Target, DUF2294 family protein from an Actinomycetota bacterium: MPTDQVHLRGGELNAALASAVVGIYRTHLGRGPSSACTLHNDDVVTVVMREVMTNAERSLAISGSGPDVSNMRRLFQDTMETDFRVAVERLTDRKVVAFISGNSVNPDVAVETFILDAAL

Starting design, an antibody Fv numbered sequentially along each chain, with H: for heavy and L: for light: VH: EVQLQESGPGLVKPSETLSLTCTVSGDSITNSHWNWIRQPPGRALEWMGYITRRGNTEYSLSLRSRITISRDTSKNQYSLRLSSVTAADTAMYYCALARSYQYYLAYWGQGTTVTVSS VL: DIVLTQSPSSLSASVGDRVTITCRASESLILALEDQLHWFQQKPGKAPKLLIYLADKLQSGVPSRFSGSGSGTDFTLTISSLQPEDFATYYCQQDRYIPFTFGQGTKLEIK

Predicted structure:
């Protein structure tokens, strides 16, 4: 077992942030992405997720309803905002001053970007 | 091993300010979250609030207008001020530290009794 | 505020018994697939001691006869073989939502 740490750094922090965001996706949507990675620099944290669409959403996208899938995804991301803020603020000990969600249907990618009140 | 000790006056007059200090000592204490919890005689525990290493605070809604938690990192001390006290504020007061970002309270002081009485 | 309701409020049991205490939350305590529910033991005149964190994780130094289970709104603390030193009051506590809240407590007495 790793030595007890008071706070997370670098790669451990990135992994914790990715796990939290993925876990919130799974809590709200019943599934999460197949992969996720976290990037951070200064006061910006971005979690990039791949293969996030459900089979139902993928079926809609294939039939030409990609814009509808994107709109639905944005609505779901809005419902997750409070949980994202709690998790990110607890992990970083910073306040989230801006939250930006993005989706692409083809390729299947989602991003969650957090602007913090101070650099990491 | 982390150790916590509450200190302050055991008797406070109604309408005055209750003031307590938590002194932290031991092996390792850097990015902890410092909580104050109280327990009226024979009653359940009540969370009052916390302060983080960076100075971010959260307070119980019922106490928010009367409570201030502050830190003095040079002395490794954390303080509670509760203004305008009444007999309802008579309780055992604990400081407790959350280990890491997950906020669960792994370390507790012994507690100090505060009685609010004329 | 999140209300945590413990059952029973008190119980008596004999050394060696299996004891089960429940905690029910007024709302789900899940954040990012983790249940933000913790269990404490408090002996008379002493500070609370953390037993179980995040519903089912055993705190360092706590005997393995203590275990936690449950998810969402319904949680259970189990003592598999009661020892004389387990006489205490037990509290569940949540930190999912501000303010953090405790259950009303369960007093365990040894016959």
């Amino acid at each position: 077992m790793p030595t007890d740490q008071v706070h997370l750094r670098g790669g451990e922090l990135n992994a914790a942030l990715a796990s939290a965001v993925v876990g919130i996706y799974r809590t709200h949507l019943g599934r999460g992405p197949s992969s996720a990675c976290t990037l951070h620099n200064d006061d910006v944290v971005t979690v990039v997720m791949r293969e996030v669409m459900t089979n139902a959403e993928r079926s809609l996208a294939i039939s030409g309803s990609g814009p509808d899938v994107s709109n639905m995804r944005r609505l779901f991301q809005d419902t997750m905002e409070t949980d994202f803020r709690v998790a990110v603020e607890r992990l970083t000990d910073r306040k989230v001053v801006a939250f930006i969600s993005g989706n692409s249907v083809n390729p299947d990618v989602a991003v969650e970007t957090f602007i913090l009140d101070a650099a990491l | 091993e982390v150790q916590l000790q509450e200190s302050g006056p055991g008797l406070v007059k109604p309408s005055e300010t209750l003031s307590l200090t938590c002194t932290v000592s031991g092996d390792s204490i850097t990015n902890s979250h410092w909580n104050w919890i109280r327990q009226p005689p024979g009653r359940a525990l009540e969370w009052m609030g916390y302060i983080t290493r960076r100075g971010n605070t959260e307070y119980s809604l019922s106490l928010r207008s009367r409570i201030t938690i502050s830190r003095d990192t040079s002395k490794n001390q954390y303080s509670l001020r509760l203004s305008s006290v009444t007999a309802a504020d008579t309780a055992m007061y604990y400081c407790a530290l959350a280990r890491s970002y997950q906020y669960y309270l792994a370390y507790w002081g012994q507690g100090t009794t505060v009685t609010v009485s004329s | 505020d999140i209300v945590l309701t413990q059952s029973p409020s008190s119980l008596s049991a004999s050394v060696g018994d299996r004891v089960t205490i429940t905690c029910r939350a007024s709302e789900s305590l899940i954040l990012a697939l983790e249940d933000q529910l913790h269990w404490f033991q408090q002996k008379p005149g002493k500070a609370p001691k953390l037993l179980i964190y995040l519903a089912d994780k055993l705190q360092s130094g706590v005997p393995s006869r203590f275990s936690g289970s449950g998810s969402g709104t319904d949680f259970t603390l189990t003592i598999s073989s009661l020892q004389p030193e387990d006489f205490a009051t037990y509290y569940c506590q949540q930190d999912r939502y501000i303010p953090f809240t405790f259950g009303q407590g369960t007093k365990l007495e040894i016959k």

Structures and outcomes alike are computed: each effect reflects how a structure prediction model judged the interface, and none has been confirmed by experiment.

### Trial 1: H:R54T with L:L31Y

Per the model, H:R54T and L:L31Y together probably lowered affinity for the target by a large margin, so the starting design remained the reference. In CDR-H2, H:Arg54 hydrogen-bonded to target Asp93 through both its backbone and its side chain, and lay against Asp93 and Arg94. In CDR-L1, L:Leu31 sat on target Ile24 and Asp83. The variant's pose was too uncertain to show what replaced these contacts. Threonine is shorter and uncharged, so a weaker hold on Asp93 is a plausible part of the loss, but the pair cannot be separated.

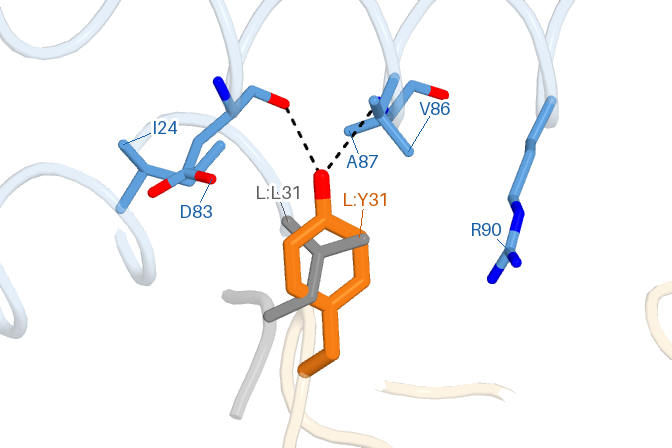
L:L31Y, with the old side chain in gray, the new one in orange and target residues, including Ile24, Asp83 and Val86, in blue. Each close-up shows one of several predicted models, with close polar atoms joined by dashes; the text counts only contacts that most of the models share.

### Trial 2: L:A32V

L:A32V was likely, relative to the reference, strongly detrimental to binding the target, and it was dropped. L:Ala32, in CDR-L1, rested on target Ala20 and Gly23. Valine kept Ala20 but traded Gly23 for Ile24, while neighboring L:Leu33 lost its contact with Arg26 and its backbone hydrogen bond to Thr27. The extra bulk probably disturbed a close fit along this stretch of the loop.

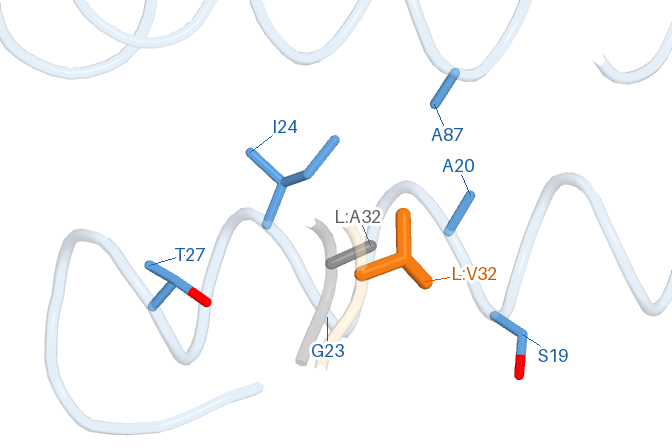
L:A32V beside target Ala20, Gly23 and Ile24.

### Trial 3: H:E58D, H:Y103D, L:A32G and L:D95A

This set of four was predicted to be highly unfavorable for binding, and the reference stood. H:Glu58 had formed a salt bridge with target Lys95, H:Tyr103 had covered Arg90, L:Ala32 had touched Ala20 and Gly23, and L:Asp95 had made a backbone hydrogen bond to Arg90. None of the replacements was placed reliably. H:Y103D gave up an aromatic surface, which may have hurt, but the trial does not show which mutation mattered most.

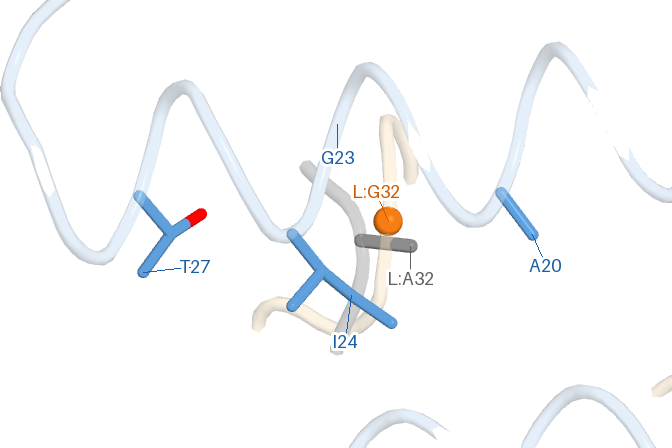
L:A32G, one of the four mutations, near target Ala20, Gly23 and Ile24.

### Trial 4: H:R99N

The way I see it, H:R99N was a predicted loss for binding, plain rather than severe, and it was not kept. H:Arg99, in CDR-H3, had paired with target Asp4 in a salt bridge. Asparagine lay against Gln5 instead, and H:Asn56 gained contact with Lys95. Asparagine carries no charge to offer Asp4, which probably accounts for at least some of the drop.

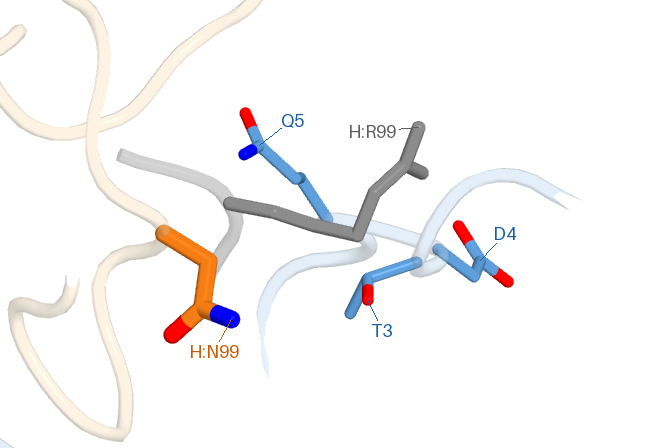
H:R99N near target Thr3, Asp4 and Gln5.

### Trial 5: L:A32Y

The L:A32Y variant, set against the reference, was predicted to be a much weaker binder of the target, so L:Ala32 stayed. On paper the tyrosine did more: it reached target Ala20, Ala87 and Leu91 and hydrogen-bonded to the backbone of Ala87. Around it, though, L:Leu31 lost Asp83 and L:Leu33 lost its backbone hydrogen bond to Thr27. As with valine, the added size seems to have cost the neighbors more than it earned.

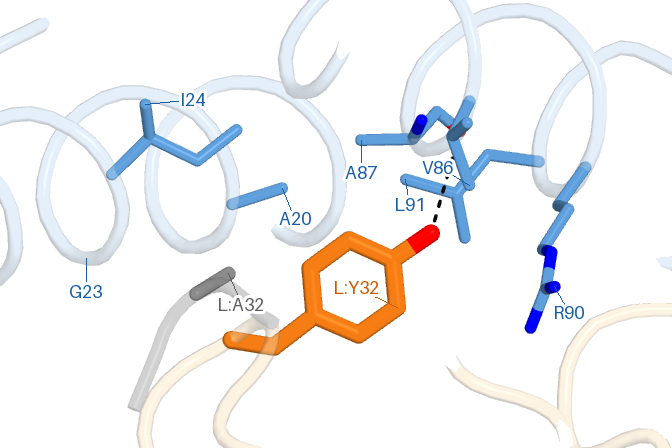
L:A32Y among target Ala20, Gly23, Ala87 and Leu91.

### Trial 6: L:Q36L

Per the model, L:Q36L probably boosted affinity for the target, a plain gain, and the variant became the reference. This CDR-L1 residue had only a marginal contact with target Arg90, and leucine's was just as slight. Elsewhere H:Asn56 gained contact with Lys95, while H:Glu58 lost its salt bridge to the same residue. These contacts do not explain the improvement.

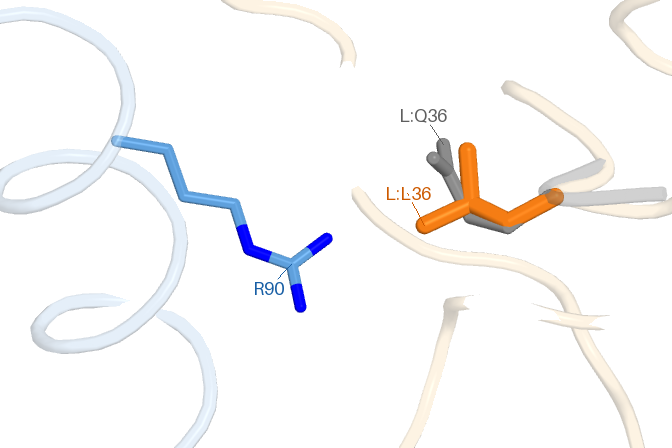
L:Q36L near target Arg90.

### Trial 7: H:I29E, H:T30Y, H:R54E and L:L36I

Together these four were likely, relative to the reference, highly detrimental to binding the target, and none was carried forward. In CDR-H1, H:Ile29 had grazed target Val6 and H:Thr30 had rested on Asp4; H:Arg54 held Asp93, and L:Leu36 lay at the edge of Arg90. No reliable pose came back for the new side chains. H:R54E would put a negative charge near the negative Asp93, a likely contributor, though the trial does not isolate it.

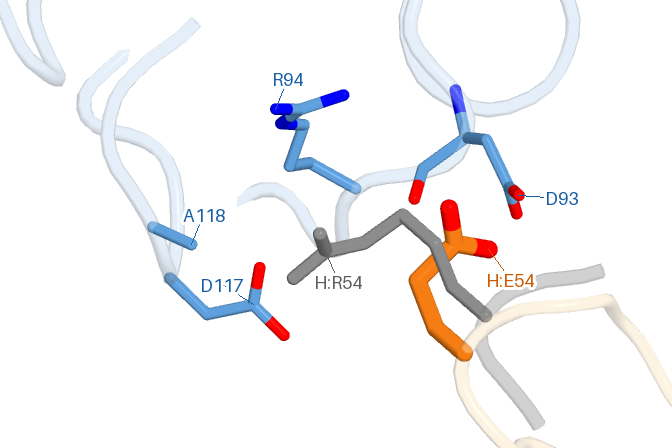
H:R54E laid onto the earlier design's pose, near target Asp93 and Arg94.

### Trial 8: H:T30S, H:Y101W, H:Q102H and L:L33M

This group was predicted to be favorable for binding, a plain improvement, and all four mutations entered the reference. In CDR-H3, H:Tyr101 had covered target Leu8 and Leu91; H:Trp101 covered Ala20, Ala87, Arg90 and Leu91. L:Met33 kept Gly23 and Arg26, added Thr27 and made a backbone hydrogen bond to it. H:Ser30 gave up Asp4 for a faint contact with His7, and H:His102 only grazed Pro2 and Arg90. Tryptophan's larger aromatic surface may have helped, but the whole pose shifted and the four were never separated.

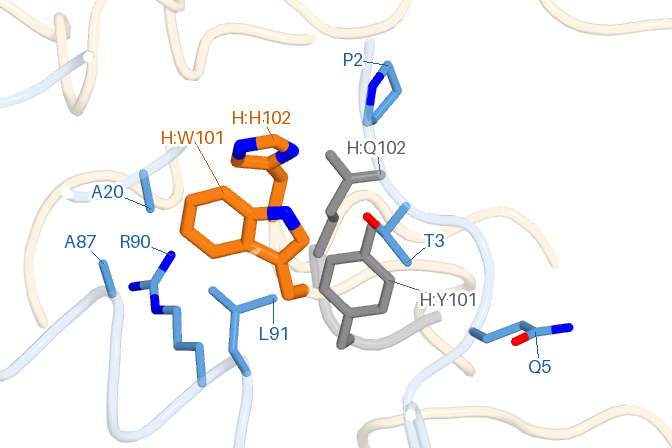
H:Y101W and H:Q102H near target Pro2, Ala20, Ala87, Arg90 and Leu91.

### Trial 9: L:A32V

The way I see it, L:A32V was a large predicted loss for binding against this newer reference too, and alanine stayed. Valine again kept target Ala20 and swapped Gly23 for Ile24. L:Leu31 picked up Val86, but L:Met33 lost its backbone hydrogen bond to Thr27. The repeat fits the earlier inference that extra bulk here upsets the loop.

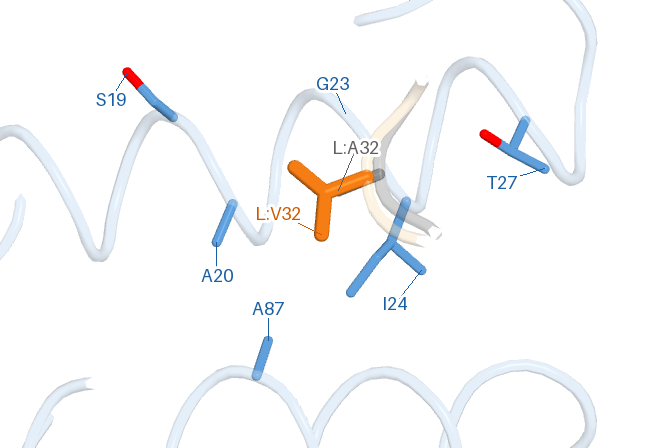
L:A32V in the updated design, near target Ala20, Gly23 and Ile24.

### Trial 10: L:L31V with L:Y53L

The variant with L:L31V and L:Y53L, set against the reference, was predicted to be a much weaker binder of the target, and the reference was unchanged. L:Val31 kept target Asp83 but lost Ile24. L:Tyr53, a framework residue with no steady target contact, became a leucine resting on Pro2. Valine's smaller side chain offers less hydrophobic surface, which may underlie the loss, although this pair alone does not settle the matter.

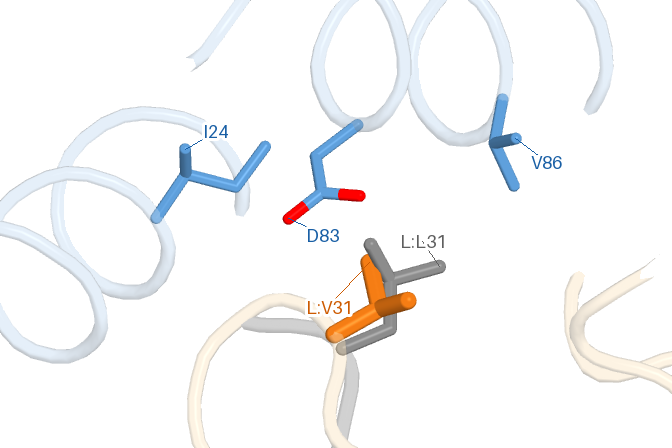
L:L31V near target Ile24, Asp83 and Val86.

### Trial 11: H:S32A with L:Y53L

Per the model, H:S32A and L:Y53L together probably did not appreciably alter affinity for the target, and they were not carried forward. H:Ser32, in CDR-H1, skimmed target Val6, and alanine did the same. L:Leu53 again gained Pro2, without visible benefit. Since L:Y53L was tolerated in this pair, L:L31V becomes the likelier source of the loss in Trial 10.

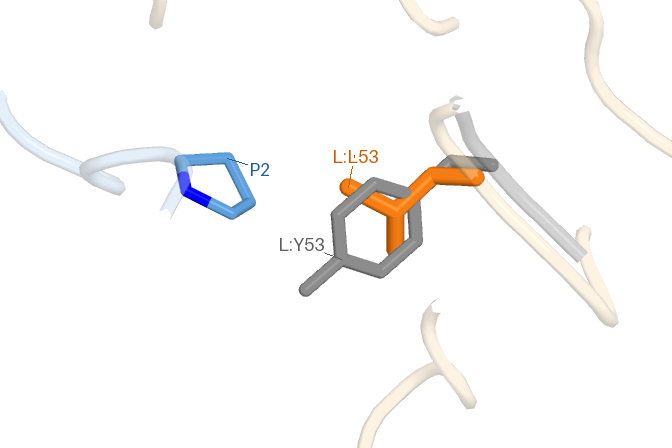
L:Y53L beside target Pro2.

### Trial 12: H:R54K

H:R54K was likely, relative to the reference, detrimental to binding the target, a plain loss, and arginine was retained. Lysine kept the positive charge, the backbone hydrogen bond to target Asp93 and some contact with that residue. It lost the side-chain hydrogen bond to Asp93's backbone and the contact with Arg94. Charge alone therefore seems not to replace what arginine does here.

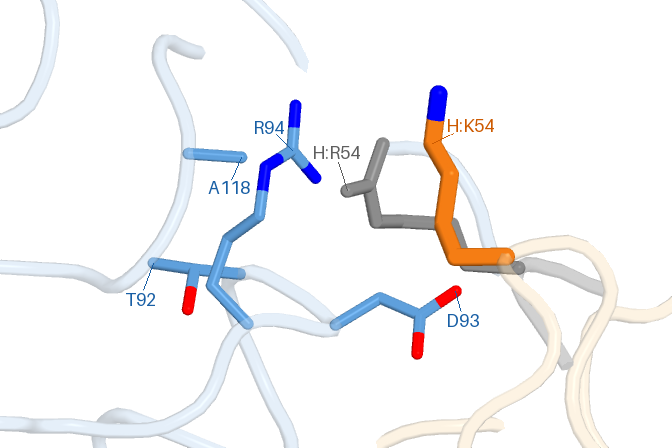
H:R54K near target Asp93 and Arg94.

### Trial 13: H:S100D with L:D95T

This pair was predicted to be favorable for binding, a plain gain, and both mutations joined the reference. In CDR-H3, H:Ser100 had brushed target Thr3 and Asp4; H:Asp100 settled against Gln5. In CDR-L3, L:Thr95 kept the backbone hydrogen bond to Arg90 that L:Asp95 had made. H:Trp101 also gained a backbone hydrogen bond to Arg90, which may have contributed. How the credit divides between the two mutations is unknown.

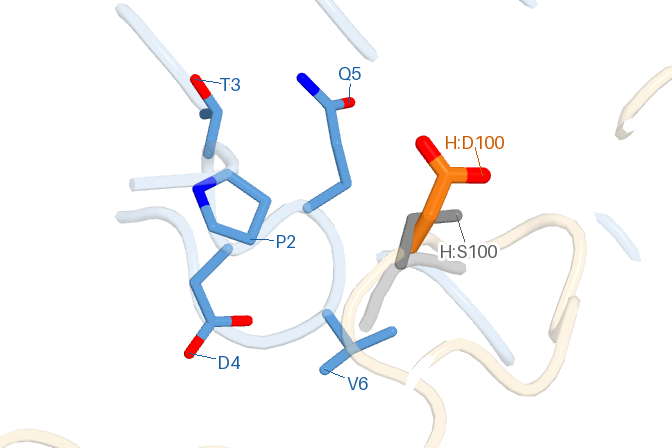
H:S100D near target Thr3, Asp4 and Gln5.

### Trial 14: H:R54N with H:W101S

The way I see it, H:R54N plus H:W101S was a predicted loss for binding, plain in size, and the reference held. H:Asn54 kept hydrogen bonds to target Asp93 but lost Arg94. H:Ser101 kept Arg90 and Leu91 while losing Gln5, Ala20, Ala87 and the backbone hydrogen bond to Arg90. H:Thr52 also lost its packing against Asp93. The missing aromatic surface is a reasonable suspect, though not an isolated one.

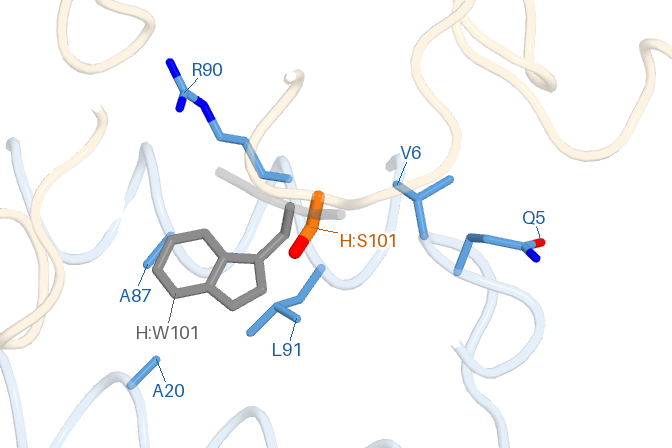
H:W101S near target Gln5, Ala20, Ala87, Arg90 and Leu91.

### Trial 15: L:A32L

The L:A32L variant, set against the reference, was predicted to be a much weaker binder of the target, and alanine remained. L:Ala32 still sat on target Ala20 and Gly23; the leucine could not be placed with confidence. Its greater bulk is the probable problem, in line with valine and tyrosine at the same position.

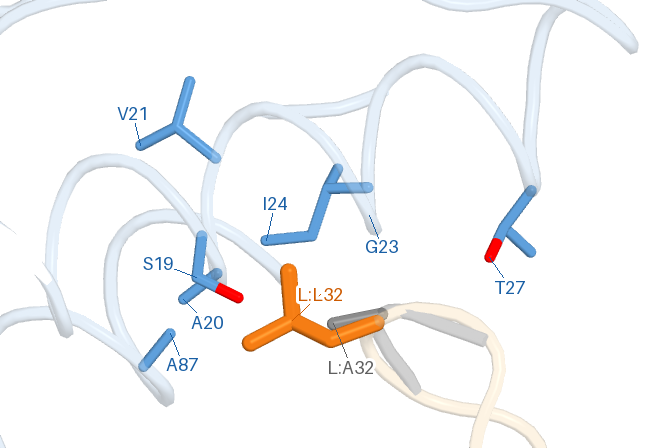
L:A32L laid onto the earlier design's pose, near target Ala20, Gly23 and Ile24.

### Trial 16: H:A98H

Per the model, H:A98H probably did not appreciably alter affinity for the target, and it was not adopted. At this CDR-H3 position, alanine and histidine both made only glancing contact with target Val6. H:Asp100 lost its contact with Gln5, yet the prediction hardly moved, so that contact may carry little weight.

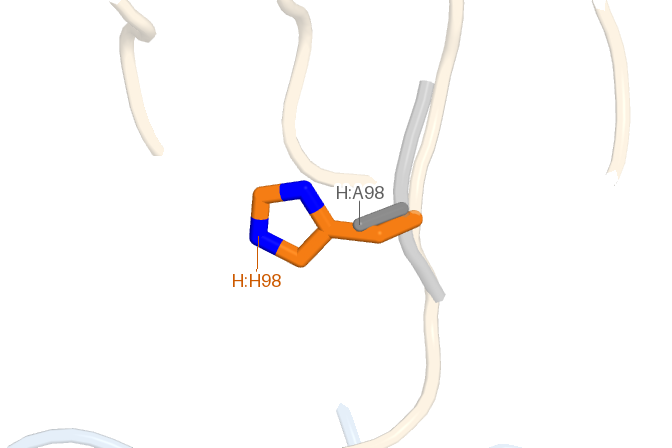
H:A98H, with no target residue close enough to be drawn.

### Trial 17: H:T52P with H:D100H

Together, H:T52P and H:D100H were likely, relative to the reference, detrimental to binding the target, a plain loss, and neither was kept. H:Thr52 had hydrogen-bonded to target Asp93 and lain against it; proline had no steady contact. H:His100 left Gln5 and only skimmed Val6. H:His33 and H:Arg53 gained polar contacts with Asp93, but H:Arg54 and H:Asn56 lost hydrogen bonds there. Proline's side chain cannot hydrogen-bond, a likely part of the cost.

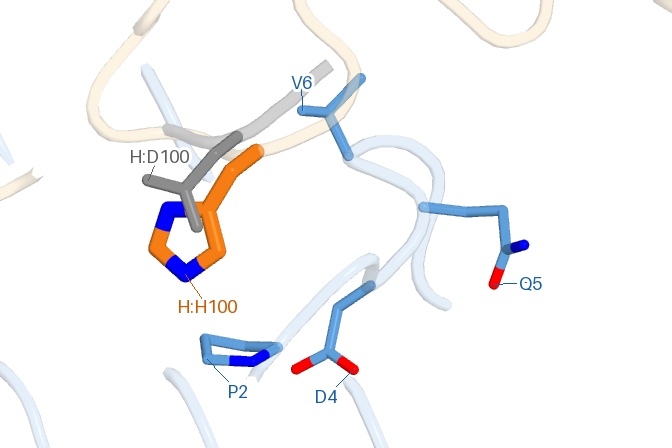
H:D100H near target Asp4, Gln5 and Val6.

### The best design

The best design overall was the one reached in Trial 13, combining L:Q36L, H:T30S, H:Y101W, H:Q102H, L:L33M, H:S100D and L:D95T. It was predicted to bind far more strongly than the starting design.

Best design, in the same chain order: VH: EVQLQESGPGLVKPSETLSLTCTVSGDSISNSHWNWIRQPPGRALEWMGYITRRGNTEYSLSLRSRITISRDTSKNQYSLRLSSVTAADTAMYYCALARDWHYYLAYWGQGTTVTVSS VL: DIVLTQSPSSLSASVGDRVTITCRASESLILAMEDLLHWFQQKPGKAPKLLIYLADKLQSGVPSRFSGSGSGTDFTLTISSLQPEDFATYYCQQTRYIPFTFGQGTKLEIK

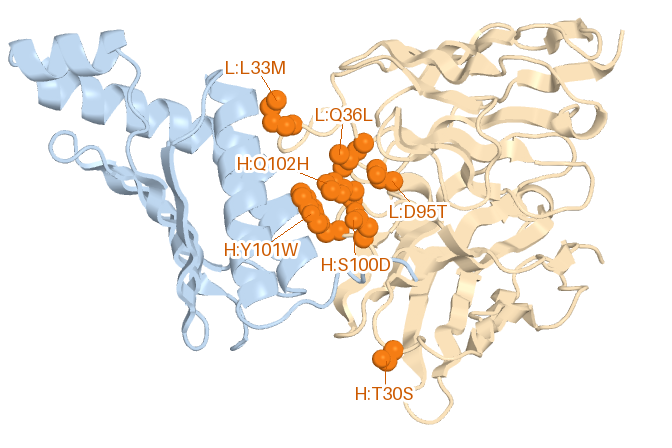
The whole complex, with the target in pale blue, the binder in pale orange and the side chains that differ from the start as orange spheres.

### What this target wants from a binder

The predictions favor a polar CDR-H2 gripping target Asp93. Arginine is the best choice tried at H:54: lysine alone was predicted to be worse, and threonine, glutamate and asparagine all appeared in losing combinations. H:Thr52 and H:Asn56 also hydrogen-bond to Asp93, and proline at H:52 is best avoided, with the caveat that it was tested in a pair.

In CDR-H3, a large aromatic at H:101 suits the surface formed by target Ala20, Ala87, Arg90 and Leu91. Tryptophan came in with a winning group and serine with a losing pair, so the support is consistent but indirect. Arginine is favored over asparagine at H:99, although its salt bridge to Asp4 gives way to backbone hydrogen bonds with Gln5 and Val6 in the best design.

In CDR-L1, L:32 should stay alanine. Valine, leucine and tyrosine were each predicted to be much worse on their own, and glycine appeared only in a failed group. Leucine is the safer choice at L:31, and methionine at L:33 works within the best design. Leucine at L:36 is favored for reasons the contacts do not reveal.